# Editing a minibinder against an AraC/XylS-type helix-turn-helix protein

The surface covered by this binder was a stretch of helices and adjoining loops, where a hydrophobic patch lay among lysines and arginines. It belonged to an HTH araC/xylS-type domain-containing protein from Actinomycetota. All structures and outcomes here were computed rather than measured, with each effect judged by comparing predicted interfaces.

Target sequence: MRPTTNERREDLLREALEIMHAEHGTPLELDDIARRIATSRRHLQRVFRELHGEPFRTALTHIRLDRAAELLAEPSPVKIREVARRVGYQEPAQFAKAFRRRHGLVPSEYRERATASVSA

Starting binder: MSKEELLGEFERFRRRVNREFKRLARRIYARLGETEKVRDVVDVAHILIVYALDDIEDEIKKLP

Structure prediction before any mutation:
Amino acid sequence: MRPTTNERREDLLREALEIMHAEHGTPLELDDIARRIATSRRHLQRVFRELHGEPFRTALTHIRLDRAAELLAEPSPVKIREVARRVGYQEPAQFAKAFRRRHGLVPSEYRERATASVSA
Amino acid sequence: MSKEELLGEFERFRRRVNREFKRLARRIYARLGETEKVRDVVDVAHILIVYALDDIEDEIKKLP
């Protein structure tokens, strides 16, 4: 049974998000993802806008910063520079600004609160 | 001074630096307002300080 147009669009989004979650620490481009899942850049861009509710670049930013928050909350001694690197941020200014915009706190304060809650 | 003693002293220094930076940030906000631009400048300075302190700690940990 062939999938409907809507089922195909949902499959494309799921496949794209899986790639993004696995590879968010790399310089990931929409064109490369579209090629890998056998669709056009334009079509995948529409899928993100219409089904996911936000553009690809915004979705990738949110995935990266949410993963960064998870790493900061672990009791692991991973340094903040390494957290930034793992989630695809090479510049400390860009990481600090994006992280505060997403989570309301700078990375060091986020870690402090997350680990203090575990200790309490 | 042993490596362990030096790390302990460094950790107290790190806490002091972070505390004093927060105090300075509050005074900056009181005078300039806590706009997005001012927060961005303060946040960038803070993360660079954190990176520098971590680099120092790494060098201490390499001591025999």

The 64-residue binder met the target mainly through helix 2. Its Val44, Ile47, Leu48 and Tyr51 covered the patch around target Ile80, Pro92, Ala93 and Ala96, while acidic side chains on either side faced basic ones. From helix 1, binder Lys22 reached target Glu112.

Every edit below was made in the binder, and all residues numbered above 64 belong to the target. Each mutant was compared with the baseline, the best design up to that point.

## R23E/D43A

With R23E/D43A, predicted binding became much stronger. Binder Asp43 had formed a salt bridge with target Arg100 and touched Val106, whereas Ala43 rested against Ala96 and Arg100. Target Arg100 found new partners in binder Asp40 and Glu36, the latter leaving Arg101, and binder Val44 gained contact with Lys97.

A small side chain may have let the helix settle closer while neighboring acids took over the charge pairing. Position 23, on helix 1, had no stable target contact in either form, but its contribution could not be separated. Both edits entered the baseline.

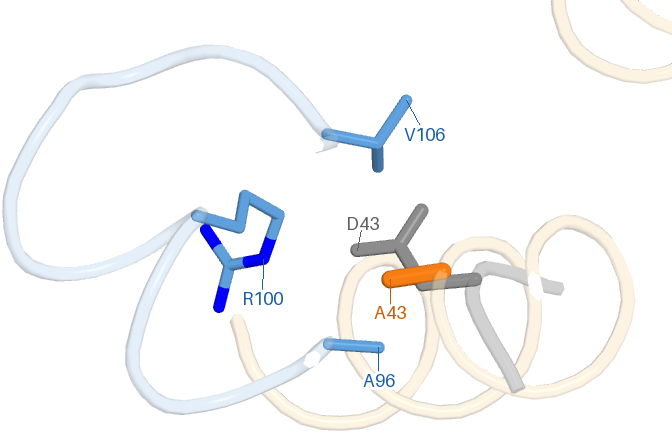
D43A beside target Ala96, Arg100 and Val106, with the old side chain in gray, the new one in orange and target residues in blue. The close-ups each come from a single predicted structure, whose polar contacts are dashed; only those that persist from model to model count as bonds in the text.

## D40E/V44I

The D40E/V44I mutant was predicted to bind much more weakly and was set aside. Binder Asp40 had paired with both Arg100 and Arg101 of the target, but Glu40 kept only the bridge to Arg101. Ile44 touched target Ala93 and Lys97, as valine had. Each edit added just one carbon, which suggests that this stretch of helix 2 had little room to spare.

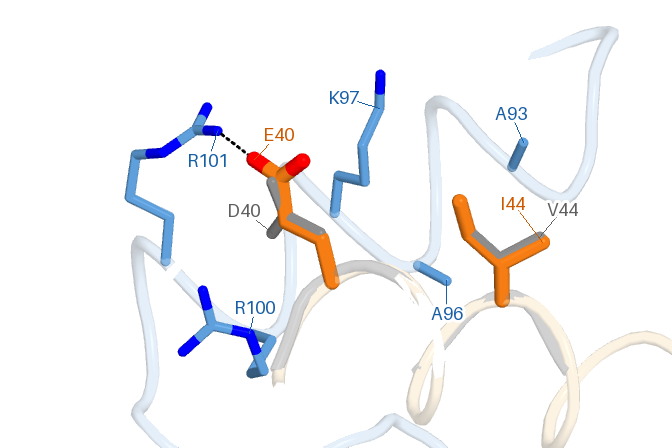
D40E and V44I with target Ala93, Lys97, Arg100 and Arg101.

## K22R/I47M

K22R/I47M made the modelled interaction much weaker, so the baseline stood. Binder Arg22 preserved lysine's contacts with target Glu109 and Glu112. Met47 kept target Ile80 and Ala96 but traded Pro92 and Phe95 for Val106 and Pro107. Binder His46 lost its hydrogen bond to Ser108, although it gained contact with Glu109, as Val50 did with Ser108. Flexible methionine probably fitted the hydrophobic patch less well than branched isoleucine.

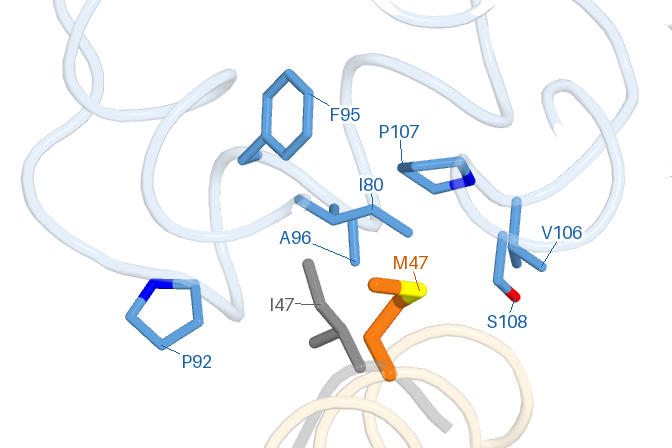
I47M among target Ile80, Pro92, Phe95, Ala96, Val106 and Pro107.

## E36D/I47Y

Predicted binding was far weaker for E36D/I47Y, and neither edit was kept. In the baseline, binder Glu36 paired with target Arg100, and Ile47 sat against Ile80, Pro92, Phe95 and Ala96. The mutant could not be placed reliably, leaving its contacts unknown. Tyrosine may have been too bulky for the patch, and aspartate may have lacked the reach for the salt bridge.

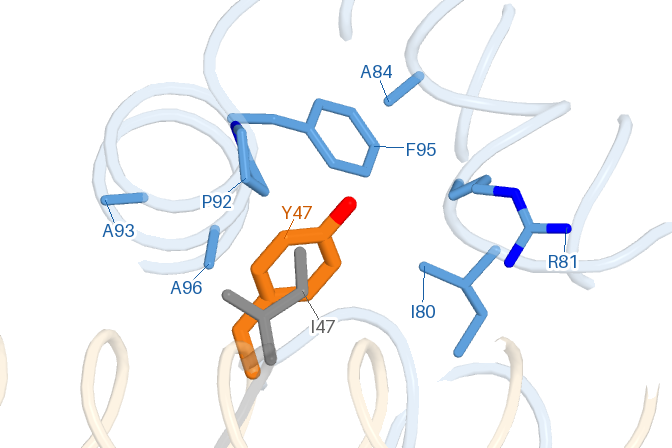
I47Y with target Ile80, Pro92, Phe95 and Ala96.

## Y51W/D54E

The modelled interaction weakened sharply with Y51W/D54E, which was dropped. Binder Trp51 touched target Ile80, Arg81 and Pro92, just as tyrosine had. Glu54 stayed against Lys79 and added a hydrogen bond to the backbone of target Ile80. However, binder Ile47 lost its contact with Ile80. The larger side chains may have gained peripheral contacts at the expense of central packing.

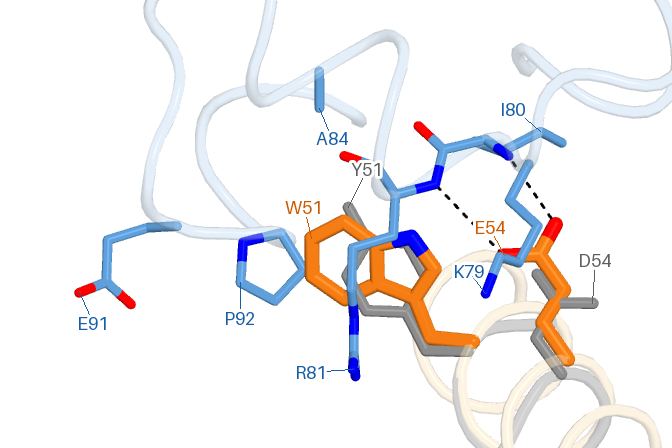
Y51W and D54E near target Lys79, Ile80, Arg81 and Pro92.

## K22N/D54Q

K22N/D54Q was predicted to bind much more weakly and was not retained. Binder Asn22 formed a hydrogen bond with target Glu109 but lacked lysine's salt bridge to Glu112. Gln54 still lay against target Lys79, now without an opposing charge, and binder Ile47 again lost Ile80. Removing charge complementarity at both sites was a plausible cause.

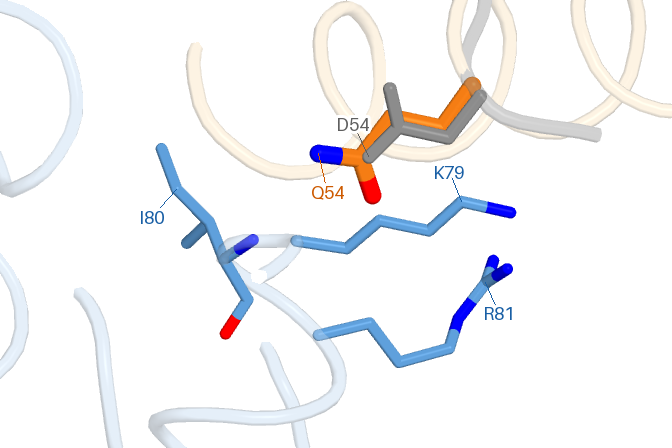
D54Q alongside target Lys79, Ile80 and Arg81.

## R39Y/D40S

For R39Y/D40S, predicted binding was weaker, and the baseline stayed. Binder Tyr39 still leaned on target Arg100 and removed the close approach of two positive charges. Ser40 kept contact with Lys97 but gave up aspartate's salt bridges to Arg100 and Arg101. That loss probably outweighed any relief from repulsion.

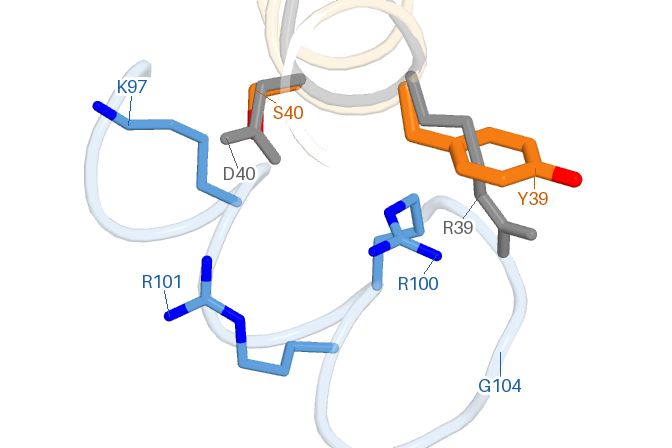
R39Y and D40S with target Lys97, Arg100 and Arg101.

## D40T/V44Y

D40T/V44Y greatly weakened the modelled interaction and was discarded. No dependable binding arrangement emerged. Judging from the baseline, threonine could not have replaced the salt bridges of binder Asp40, and tyrosine may have crowded the space where Val44 met target Ala93 and Lys97.

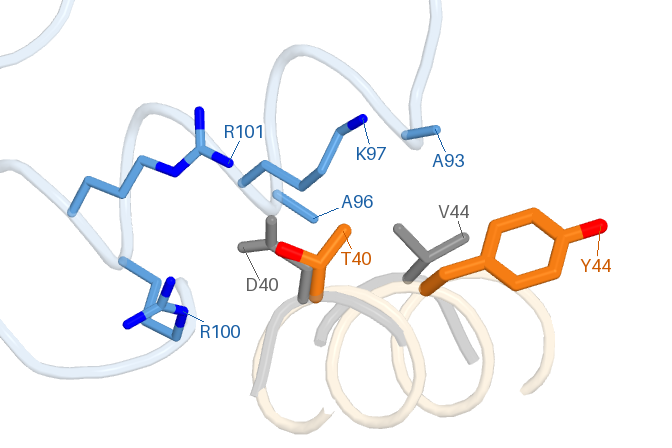
D40T and V44Y laid onto the earlier design's pose, near target Ala93, Lys97, Arg100 and Arg101.

## A43Y/V50H

The A43Y/V50H mutant had much weaker predicted binding and went no further. Binder Ala43 had fitted against target Ala96 and Arg100, and Val50 against Ile80. The mutant's position on the target was uncertain. A ring at either site could have held helix 2 away from the surface, and histidine also brought polarity to a hydrophobic contact.

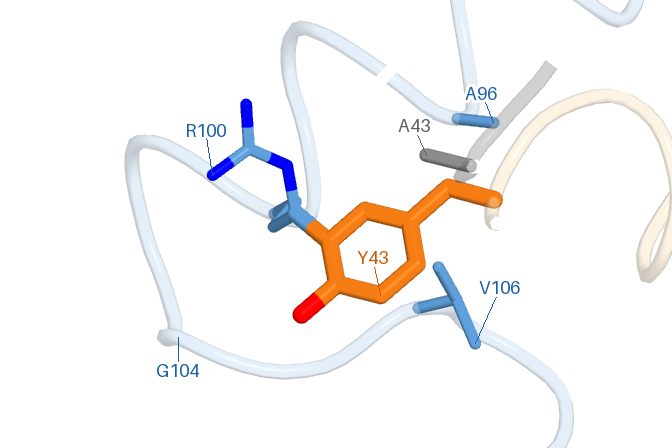
A43Y beside target Ala96, Arg100, Gly104 and Val106.

## L48M/D55G

With L48M/D55G, the binder was predicted to bind more weakly, so both edits were left behind. Binder Met48 preserved leucine's contact with target Pro92, but Gly55 lost aspartate's salt bridge to Arg81. The missing charge pair offered the simplest explanation, although glycine also tends to destabilize helices and methionine may have contributed.

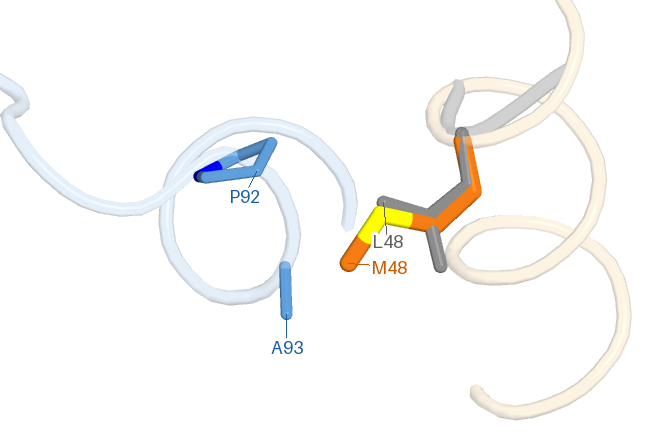
L48M next to target Pro92 and Ala93.

## A43R/V50S

A43R/V50S left predicted binding far weaker and the baseline unchanged. The complex was too uncertain for new contacts to be assigned. Arginine would have put a long, positive side chain where binder Ala43 adjoined target Arg100, while serine would have offered Ile80 less nonpolar surface than Val50 did. Either change could have been costly.

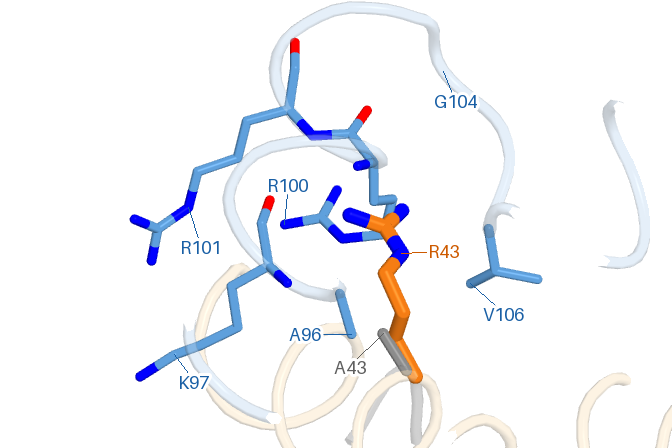
A43R superimposed on the earlier design's pose, with target Ala96, Lys97, Arg100 and Val106.

## E36Q/D54Y

The modelled interaction became much weaker with E36Q/D54Y, and the pair was rejected. These edits removed acids at opposite ends of the helix 2 contact surface, where binder Glu36 had bridged to target Arg100 and Asp54 had touched Lys79. Reduced attraction to the basic surface was a reasonable inference, but there was no trustworthy pose to check it against.

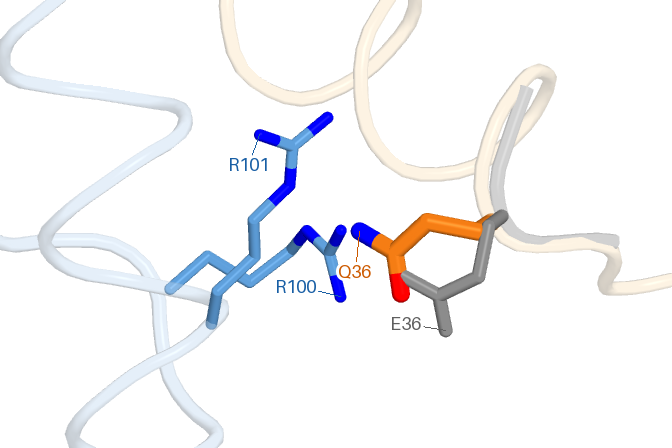
E36Q placed on the earlier design's pose, beside target Arg100 and Arg101.

## I47V/E57I

I47V/E57I was predicted to bind more weakly and was not adopted. Binder Val47 retained target Pro92 and Ala96 but no longer reached Ile80 or Phe95, and His46 lost its hydrogen bond to Ser108. Binder Glu57 had only grazed target Lys79, and Ile57 made no lasting contact. Incomplete filling of the hydrophobic patch therefore seemed the likelier cause.

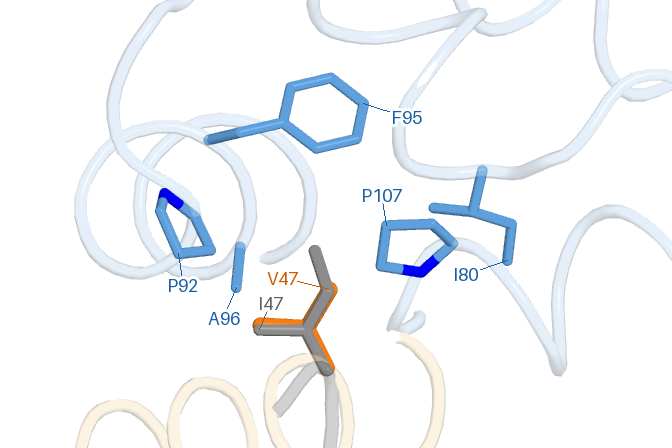
I47V among target Ile80, Pro92, Phe95 and Ala96.

## R39K/Y51T

Weaker predicted binding followed R39K/Y51T, and the baseline held. Binder Lys39 left a positive charge close to target Arg100. Thr51 kept Arg81 and Pro92 but lost Ile80, while binder Ile47 lost Phe95 and Leu48 lost Pro92. The tyrosine may thus have supported its neighbors' packing as well as its own.

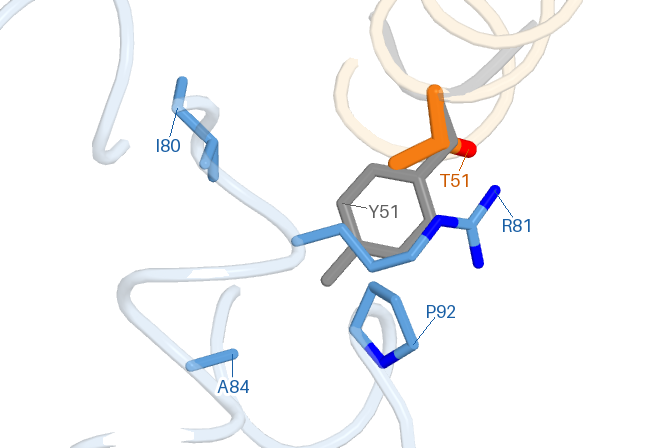
Y51T with target Ile80, Arg81, Ala84 and Pro92.

## I47E/V50Q

I47E/V50Q produced a much weaker modelled interaction and was abandoned. The binder shifted on the target. Its Glu47 left the hydrophobic patch for Val106, Pro107 and Ser108, hydrogen bonding to the serine, and Gln50 lost valine's contact with Ile80. The salt bridges from binder Lys22 to Glu112 and from Glu36 to Arg100 also disappeared. Burying a carboxylate is costly, which may explain the rearrangement.

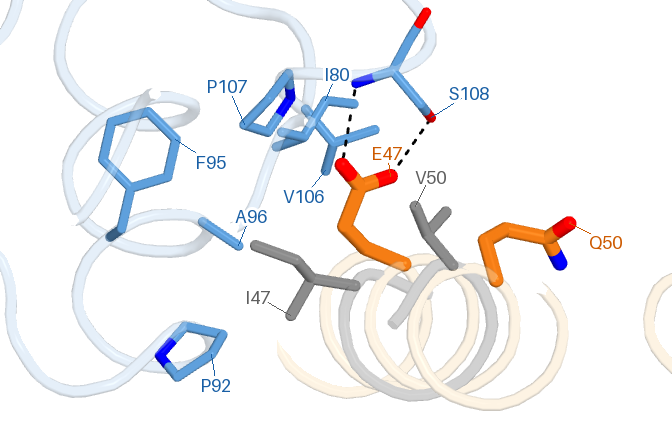
I47E and V50Q with target Ile80, Phe95, Val106, Pro107 and Ser108.

## A43E/Y51N

Predicted binding fell steeply for A43E/Y51N, which was not carried forward. Its contacts could not be established. Although glutamate could in principle pair with target Arg100, it may have been too large for the space around binder Ala43. Asparagine also removed the aromatic ring that had covered target Ile80, Arg81 and Pro92.

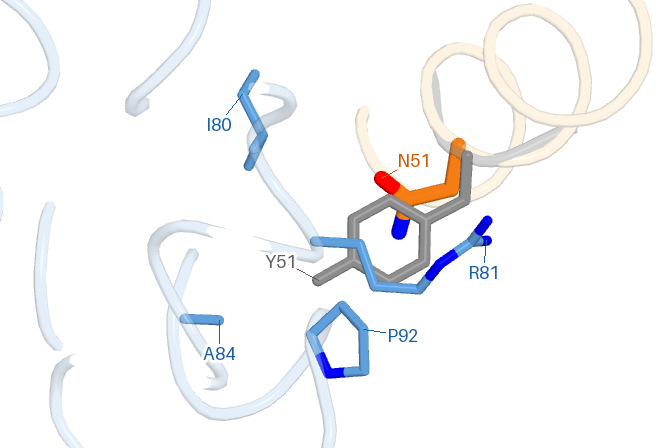
Y51N near target Ile80, Arg81, Ala84 and Pro92.

## R39Q/H46N

The R39Q/H46N mutant was predicted to bind more tightly and became the baseline. Binder Gln39 stayed against target Arg100, replacing a like-charge encounter with a hydrogen bond. Asn46 preserved histidine's contact with target Val106 and its hydrogen bond to Ser108.

Relief of repulsion was the more visible explanation, and unlike R39Y/D40S, this mutant left binder Asp40 in place. Still, neither edit was tested alone, so Asn46 may have shared in the gain.

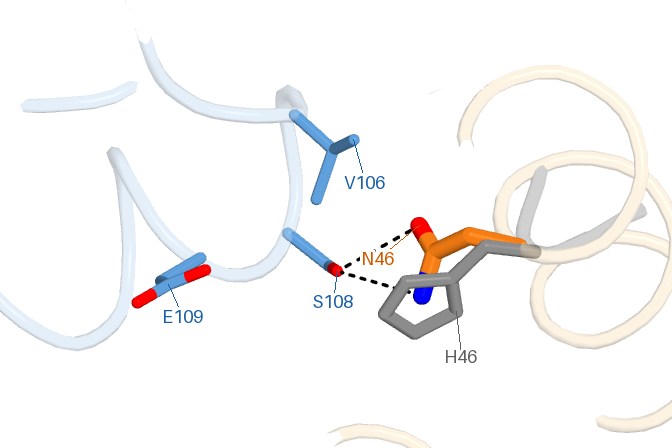
H46N beside target Val106, Ser108 and Glu109.

## A43L/D58N

Against the new baseline, A43L/D58N was predicted to bind much more weakly, and it was set aside. No reliable placement was found. Leucine may have overfilled the space between binder position 43 and target Ala96 and Arg100, while Asn58 lacked the charge that had paired with target Lys79.

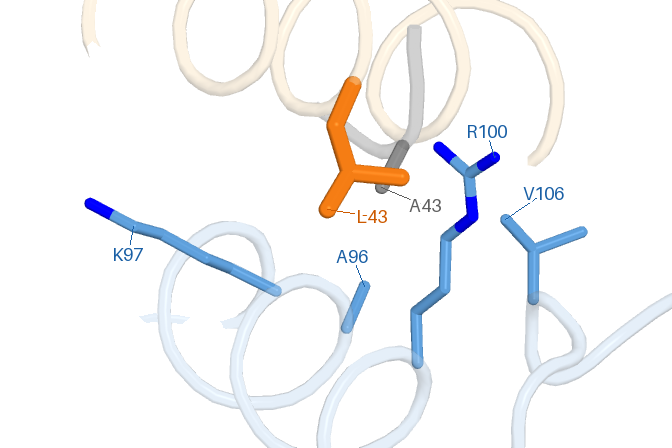
A43L with target Ala96, Lys97, Arg100 and Val106.

## The R23E/R39Q/D43A/H46N design

The best design overall carried R23E/R39Q/D43A/H46N. It was predicted to bind much more tightly than the starting binder, and its interface was modelled with confidence.

Final binder: MSKEELLGEFERFRRRVNREFKELARRIYARLGETEKVQDVVAVANILIVYALDDIEDEIKKLP

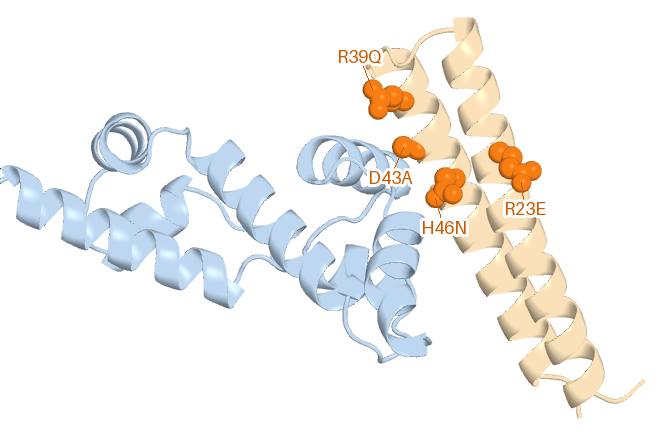
The whole final complex, with the target in pale blue, the binder in pale orange and side chains that differ from the start as orange spheres.

## What this target wants from a binder

The predictions favored a closely fitted hydrophobic face on helix 2. At its center, binder Ile47 met target Ile80, Pro92, Phe95 and Ala96, supported by Val44, Leu48, Val50 and Tyr51. Mutants with a smaller, more flexible, aromatic or charged residue at position 47 all had weaker predicted binding. Alanine was favored at position 43, where every mutant carrying tyrosine, arginine, glutamate or leucine lacked a reliable pose.

Around that center, the predictions favored complementary charges: binder Glu36 and Asp40 near target Arg100 and Arg101, binder Asp54, Asp55 and Asp58 near target Lys79 and Arg81, and binder Lys22 opposite target Glu112. Neutral amides suited positions 39 and 46, where they formed hydrogen bonds with target Arg100 and Ser108, respectively.

Because edits came in pairs, these preferences remained inferences. Taken together, the predictions argued against adding bulk at positions 43 and 44, putting polar groups in place of the hydrophobic contacts, removing the flanking acids, or leaving a positive charge beside target Arg100.